# Designing a nanobody against a phosphopantetheine-binding protein

A tryptophan stands out among the glutamates of one helix in the target, a phosphopantetheine-binding protein from Flavobacterium psychroterrae, and the starting nanobody closes around it. Every structure here is computed, and every binding outcome is inferred from those structures without any measurement.

Target sequence: QYVAPVTDLEIELVKIWQEVLGVETIGITDNFFELGGHSLSATVVINKIMKSLNIEISLRDFLFKNDIRGIAEVISEREWLTTEVSFKNEIII

Starting nanobody: QVQLQESGGGLVQAGGSLRLSCAASGNISPFSDMGWYRQAPGKEREFVAAIFISGRTKYADSVKGRFTISRDNAKNTVYLQMNSLKPEDTAVYYCASRRDGYWGQGTQVTVSS

Backbone model:
Amino acid sequence: QYVAPVTDLEIELVKIWQEVLGVETIGITDNFFELGGHSLSATVVINKIMKSLNIEISLRDFLFKNDIRGIAEVISEREWLTTEVSFKNEIII
Amino acid sequence: QVQLQESGGGLVQAGGSLRLSCAASGNISPFSDMGWYRQAPGKEREFVAAIFISGRTKYADSVKGRFTISRDNAKNTVYLQMNSLKPEDTAVYYCASRRDGYWGQGTQVTVSS
Repeated sequence: QYVAPVTDLEIELVKIWQEVLGVETIGITDNFFELGGHSLSATVVINKIMKSLNIEISLRDFLFKNDIRGIAEVISEREWLTTEVSFKNEIII
Repeated sequence: QVQLQESGGGLVQAGGSLRLSCAASGNISPFSDMGWYRQAPGKEREFVAAIFISGRTKYADSVKGRFTISRDNAKNTVYLQMNSLKPEDTAVYYCASRRDGYWGQGTQVTVSS
């Protein structure tokens, strides 16, 4: 069942998966491997995520989560735990 | 442009409770993950709690079982219920929209022994 991307992160992940898998319509709960993904294409996706978002995701985490919702959650949890954080309104004097 | 306004801070005795509120306004994504950081004098900012769009929550180990994060989407407000407060919880608490890249001005929480 199709679940549309909502957050900016989900939308970006859909774009990356579309580029790698060549699939036009991707829901955030669609299984990467059922869409035609495999270990090599997962590695390409991981590299694109690093380039686009500056976030490293292990192949192990990617394989365990297998959909965009799960990957987005991993990314969000790691971003929250990062001690070096830059906010748009960080400097207020 | 996102504005986050914290409230509910104050002075409380150890073992007491406080409830922090964070009202969000402006062009915030209605589905952003929200959360709290804190910073004590002379220390680095640390993660406290987050609530994700899915409704799942994540807590720092130091606050698990004592703090509860929740949100009211209709009011665009996130809450942090802080129970069993300890002097080491003393800090300025900041509400944040991590993905949108904004945080509030902070509210002081002081826990006296």

Numbering is sequential along each chain, with no antibody scheme applied. The tryptophan is the target's W80, initially surrounded by the binder's D33, Y37, F47, A50, F52, A96 and R98.

1. True or false: the R56Y, R98T, Y102R variant is predicted to bind less tightly than the starting design. True. Originally, the binder's R56 in CDR2 forms salt bridges with target E73 and E77. In CDR3, R98 hydrogen-bonds to the target's E79 backbone and lies against W80, while Y102 rests on target K88. The variant cannot be placed reliably, so the loss of these contacts is only a possible explanation. The starting design stays.

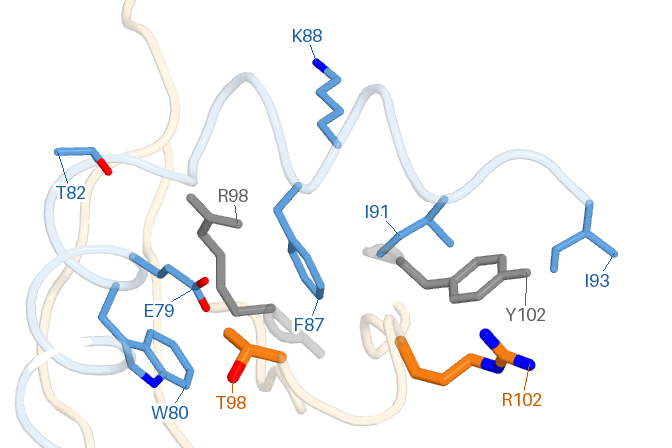
R98T and Y102R are shown with target residues including E79, W80 and K88, with old side chains gray, new ones orange and the target's blue. Here and below, any dashes link polar atoms that lie close in one sampled model; the discussion ignores those that don't recur across predictions.

2. Is predicted binding preserved, improved or reduced following F31I, K58L and G101N? Improved. In CDR2, K58 only grazes target L81, whereas leucine settles against both E77 and L81. In CDR1, I31 keeps little of the phenylalanine's contact with target V6, and in CDR3, N101 gives up a backbone hydrogen bond to target K88. Better nonpolar packing at position 58 plausibly outweighs these losses, though this variant cannot separate the effects. All three mutations carry forward.

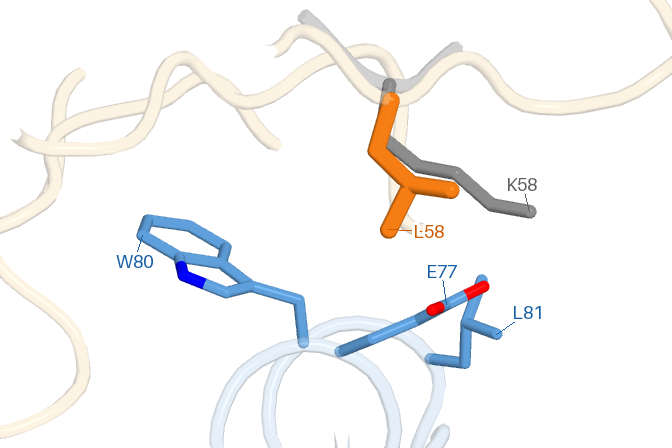
K58L is shown with target E77, W80 and L81.

3. Should the F52N, A96V, R98N variant be considered a predicted downgrade from the best design so far? Yes, a large one. The binder's F52 in CDR2 and its A96 and R98 in CDR3 all touch target W80. Short, polar asparagines offer an indole ring less surface, and valine may crowd the space that alanine fills. With no dependable pose for the variant, these remain inferences. The mutations are dropped.

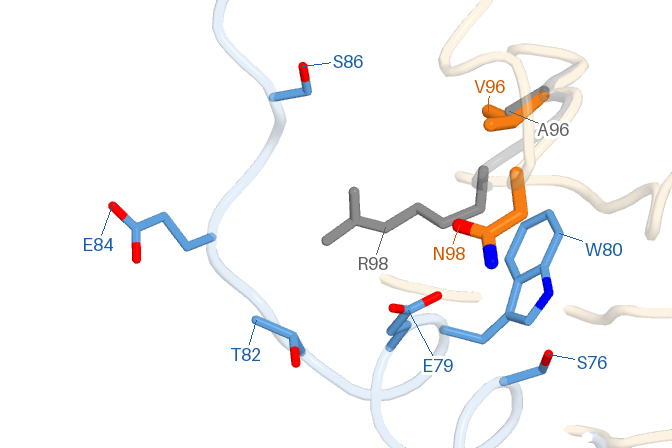
R98N and A96V are laid onto the earlier design's pose, near target S76, E79 and W80.

4. Would L58K, R99T and N101E leave the nanobody binding any differently? Yes, more weakly in the prediction. They remove the leucine that rests on target E77 and L81, along with the CDR3 arginine that pairs with target E79. They also replace N101, which only brushes target S86 and K88, with an acid that may suit this acidic site poorly. The variant's placement is uncertain, and it is set aside.

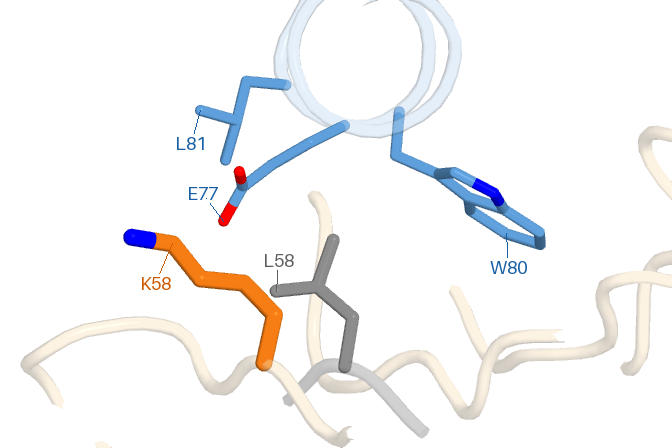
L58K appears beside target E77, W80 and L81.

5. Suppose we need a binder at least as good as the best design so far. Does the I53G variant clear that bar? Yes, it is predicted to surpass it. I53 in CDR2 hardly reaches target T7, and glycine makes no lasting contact, so local contacts do not explain the gain. Elsewhere, the binder's D33 switches its hydrogen bond from target S76 to W80. Glycine's backbone freedom may let the loop settle more comfortably. I53G is kept.

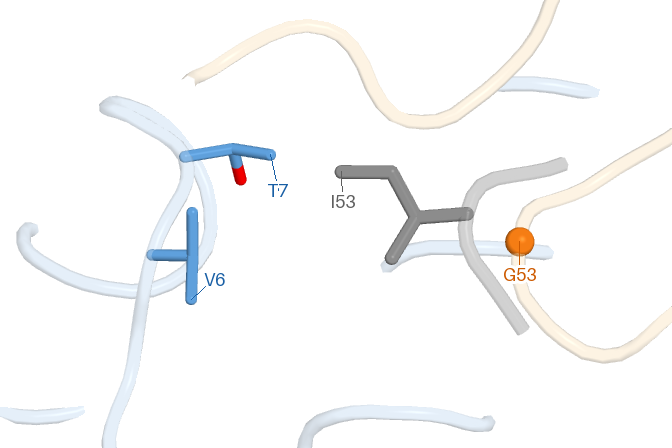
I53G is shown with target V6 and T7.

6. Is the D33T variant likely to gain or lose affinity? It is predicted to lose a great deal. D33 in CDR1 both touches target W80 and hydrogen-bonds to it. Threonine keeps the contact without the bond, and the binder's F52 also comes away from W80. A carboxylate is a good acceptor for an indole NH, so aspartate may help hold the ring in position. D33 stays.

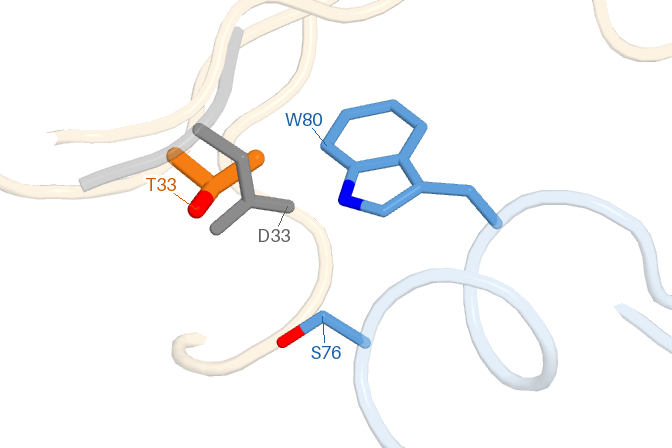
D33T is shown with target S76 and W80.

7. True or false: the M34L, A50K, L58I variant is expected to bind less tightly than the best design so far. True, by a wide margin. The binder's A50 in CDR2 sits directly against target W80, where a long, charged lysine would probably fit badly. M34 in CDR1 only skims that ring, and isoleucine at 58 changes the shape offered to target E77 and L81. No trustworthy pose emerges to apportion the blame, and none is kept.

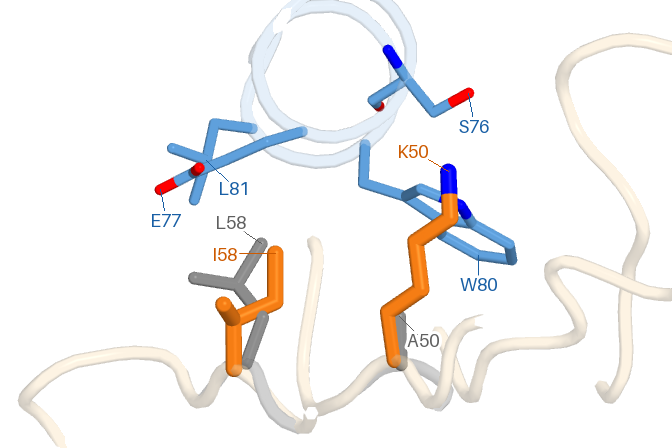
L58I and A50K are overlaid on the earlier design's pose, with target S76, E77, W80 and L81.

8. Is modelled binding preserved, improved or reduced following G53I, L58K and N101E? Sharply reduced. The variant undoes the favorable glycine in CDR2, returns lysine to the position facing target E77 and L81, and adds negative charge at the interface edge near target S86 and K88. Its own contacts are unknown because its docking is unresolved. The best design so far stands.

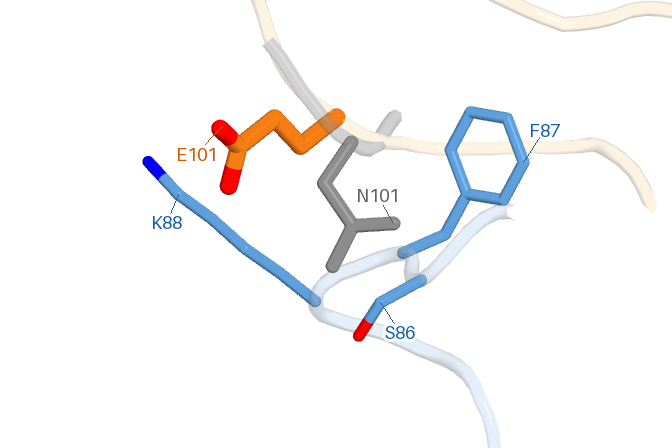
N101E is shown with target S86, F87 and K88.

9. Should L58K on its own count as a downgrade? Yes, the predicted loss is large. Lysine still lies against target E77 and L81 and even adds a salt bridge to E77. However, the binder's D33 loses its hydrogen bond to target W80, and F52 leaves target E73. The ion pair may not repay the cost of drawing a charge out of water beside a nonpolar patch. Leucine stays, and its role in variant 2 gains support.

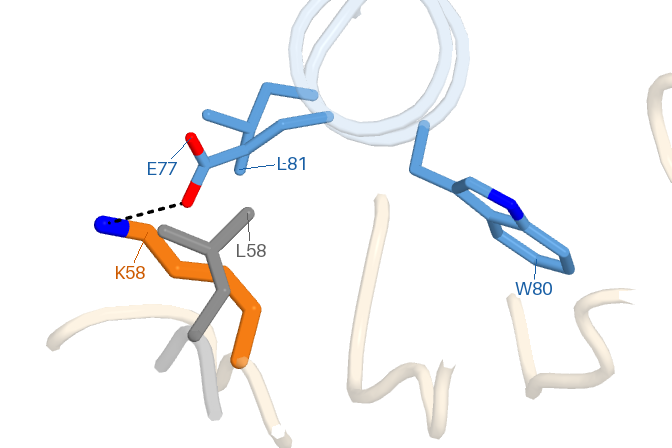
The single mutation L58K is shown with target E77, W80 and L81.

10. Would R56M change how the nanobody is expected to bind? Yes, it would bind more weakly. Methionine touches target E73 but cannot reproduce arginine's salt bridges to E73 and E77. The binder also loses the D33 hydrogen bond to target W80 and the F52 contact with target E73. In this pose, a nonpolar chain seems to offer too little in exchange, and the mutation is dropped.

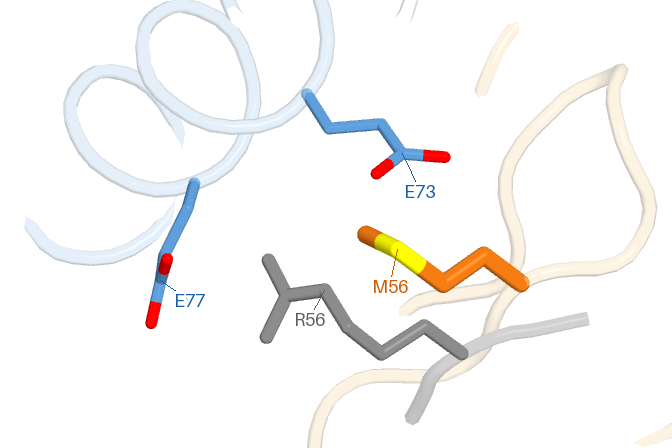
R56M is shown with target E73 and E77.

11. Does the L58F, R98V, R99E variant at least match the best design so far? No, it falls far short in the prediction. The binder's R99 touches target L9 and pairs with E79, which a glutamate would tend to repel. Valine at 98 lacks arginine's reach toward the target's E79 backbone, and phenylalanine at 58 brings extra bulk toward target L81. Any of these could matter, since the complex has no reliable arrangement. All are discarded.

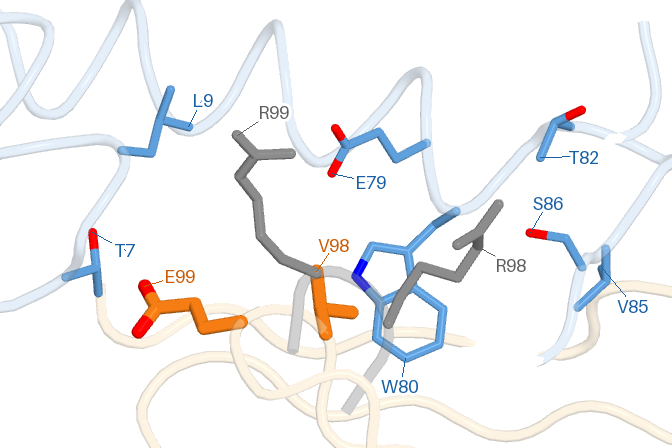
R98V and R99E are placed on the earlier design's pose, near target L9, E79 and W80.

12. Is the R99N variant likely to gain or lose affinity? The prediction is a loss. Asparagine touches target T7, giving up the arginine's contact with target L9 and salt bridge to E79. The binder's R98 and D33 also lose their hydrogen bonds to the target's E79 backbone and W80, respectively. This suggests that R99 supplies a useful charge and steadies the contacts around it. The arginine is retained.

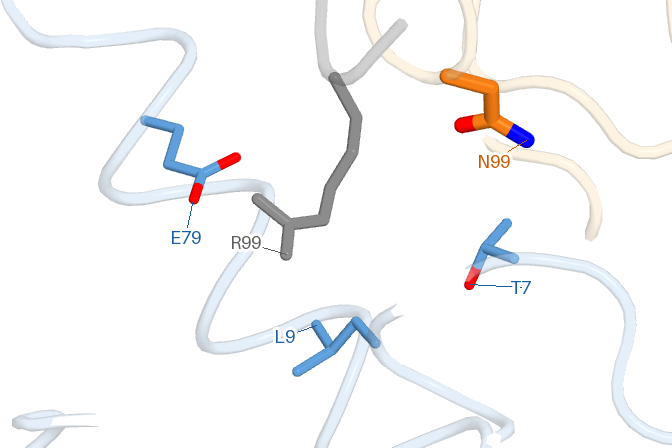
R99N is shown with target T7, L9 and E79.

13. True or false: the P30R, F52L, R99K variant has weaker computed binding than the best design so far. True. In CDR1, R30 gains a salt bridge to target D8. But where F52 spans target E73, S76, E77 and W80, leucine reaches only S76, and K99 leaves target L9 and E79 for D8. The binder's L58 also slips off target L81. Reduced coverage of the helix probably outweighs the new ion pair, and nothing carries forward.

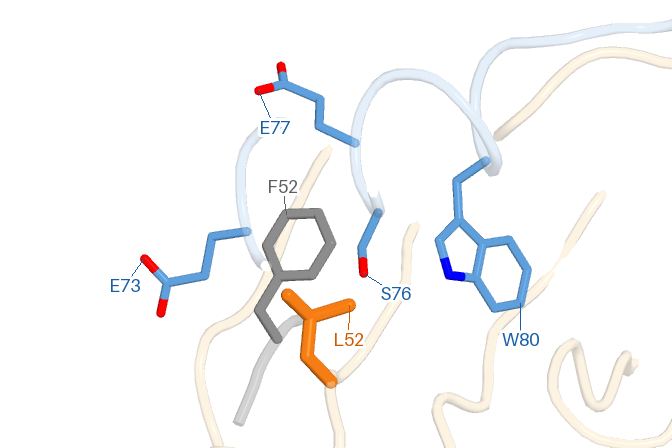
F52L is shown with target E73, S76, E77 and W80.

14. Is predicted binding preserved, improved or reduced following R98P, R99G and N101D? Greatly reduced. CDR3 loses both arginines that engage target E79, one of which also lines W80, and it acquires an acid. Proline restricts the backbone while glycine loosens it, so the loop's shape may change along with its charge. No convincing pose is available to test this, and the variant is dropped.

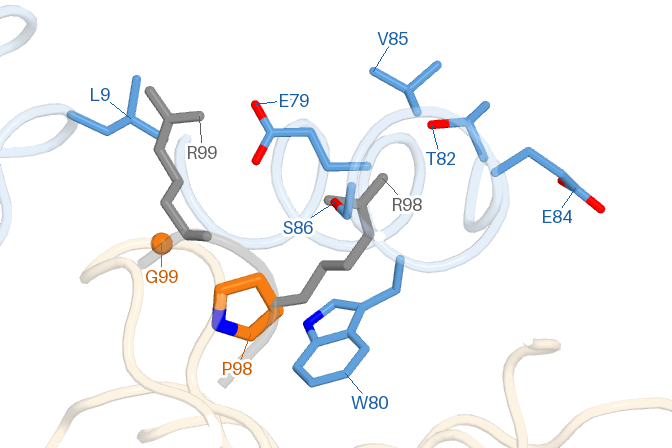
R98P and R99G are shown with target residues including L9, E79 and W80.

15. Should the S32A, R56G, D100Y variant be considered a downgrade? No, it is a large predicted upgrade. In CDR3, D100 has no stable partner, whereas tyrosine lies against target D8 and hydrogen-bonds to it. The pose shifts: the binder's I31 forms a backbone-to-backbone hydrogen bond with D8, which A32 in CDR1 lightly brushes. Glycine at 56 surrenders the salt bridges to target E73 and E77, and the binder's D33 comes near the like-charged target E79. The new hold on D8 may more than compensate, though no mutation can take sole credit. All three are kept.

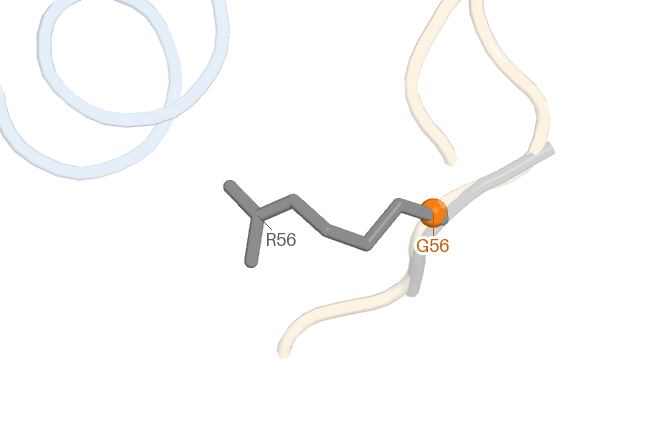
R56G is shown with the old binder laid onto the new pose and no target residue close enough to draw.

16. Would P30E, L58V and R98W leave the nanobody binding any differently? Yes, much more weakly, as modelled. The binder's P30 now rests on target D8 and I11, so glutamate would bring like charges together. Valine shortens the side chain facing target E77 and L81, and tryptophan at 98 may be too broad for the space beside target E79 and W80. These reasons are tentative because the variant finds no clear pose. It is set aside.

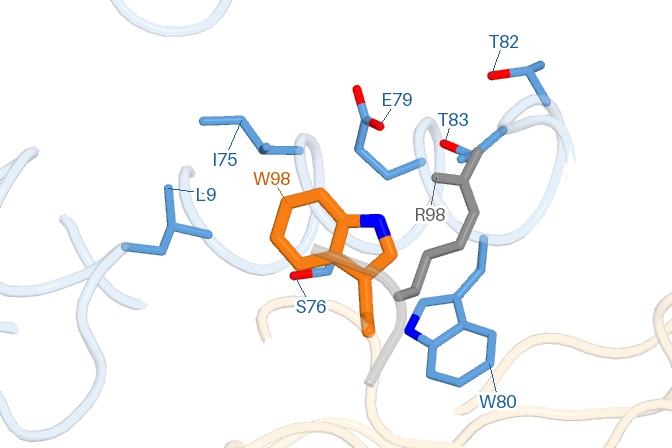
R98W is shown with target residues including L9, S76, E79 and W80.

17. Does the F52N, A96W, R98L variant clear the bar set by the best design so far? No, its predicted binding falls far short. As in variant 3, the mutations rebuild the pocket for target W80. Asparagine removes an aromatic wall, tryptophan probably overfills the alanine's space, and leucine has no side-chain donor for the target's E79 backbone. The pose is too uncertain to distinguish these effects, and the mutations are dropped.

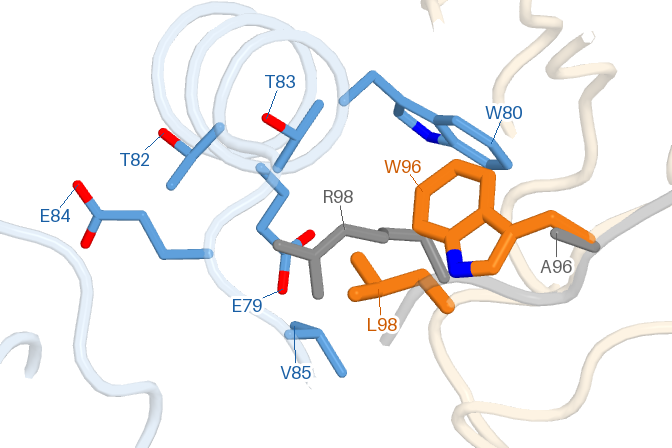
R98L and A96W are laid onto the earlier design's pose, near target E79, W80 and T82.

The overall best is variant 15, which carries F31I, S32A, I53G, R56G, K58L, D100Y and G101N. Its interface is modelled with confidence, and it is predicted to bind far better than the start.

Final nanobody: QVQLQESGGGLVQAGGSLRLSCAASGNISPIADMGWYRQAPGKEREFVAAIFGSGGTLYADSVKGRFTISRDNAKNTVYLQMNSLKPEDTAVYYCASRRYNYWGQGTQVTVSS

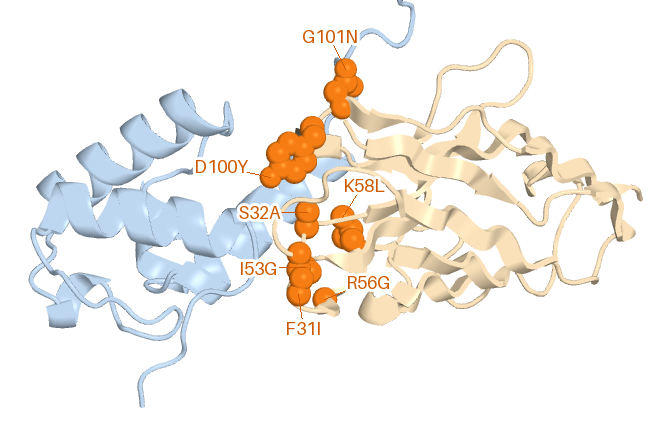
The final complex has the target in pale blue and the binder in pale orange, with side chains that differ from the start as orange spheres.

The predictions favor a binder that encloses target W80, using Y37 and F47 from the framework, a hydrogen-bonding aspartate at 33, an aromatic ring at 52, small alanines at 50 and 96, and arginine at 98. Around this pocket they favor leucine at 58 against target E77 and L81, arginine at 99 beside target E79, and glycine at 53. The binder's P30, I31 backbone and Y100 add a hold on target D8, and in that pose the salt bridges from position 56 can be spared.

Single mutations support the choices at 33, 53, 58 and 99, while the others rest on contacts or combined changes. The predictions argue against crowding the W80 pocket, stripping the arginines from CDR3, or trading the leucine at 58 for lysine, even when the trade adds a salt bridge.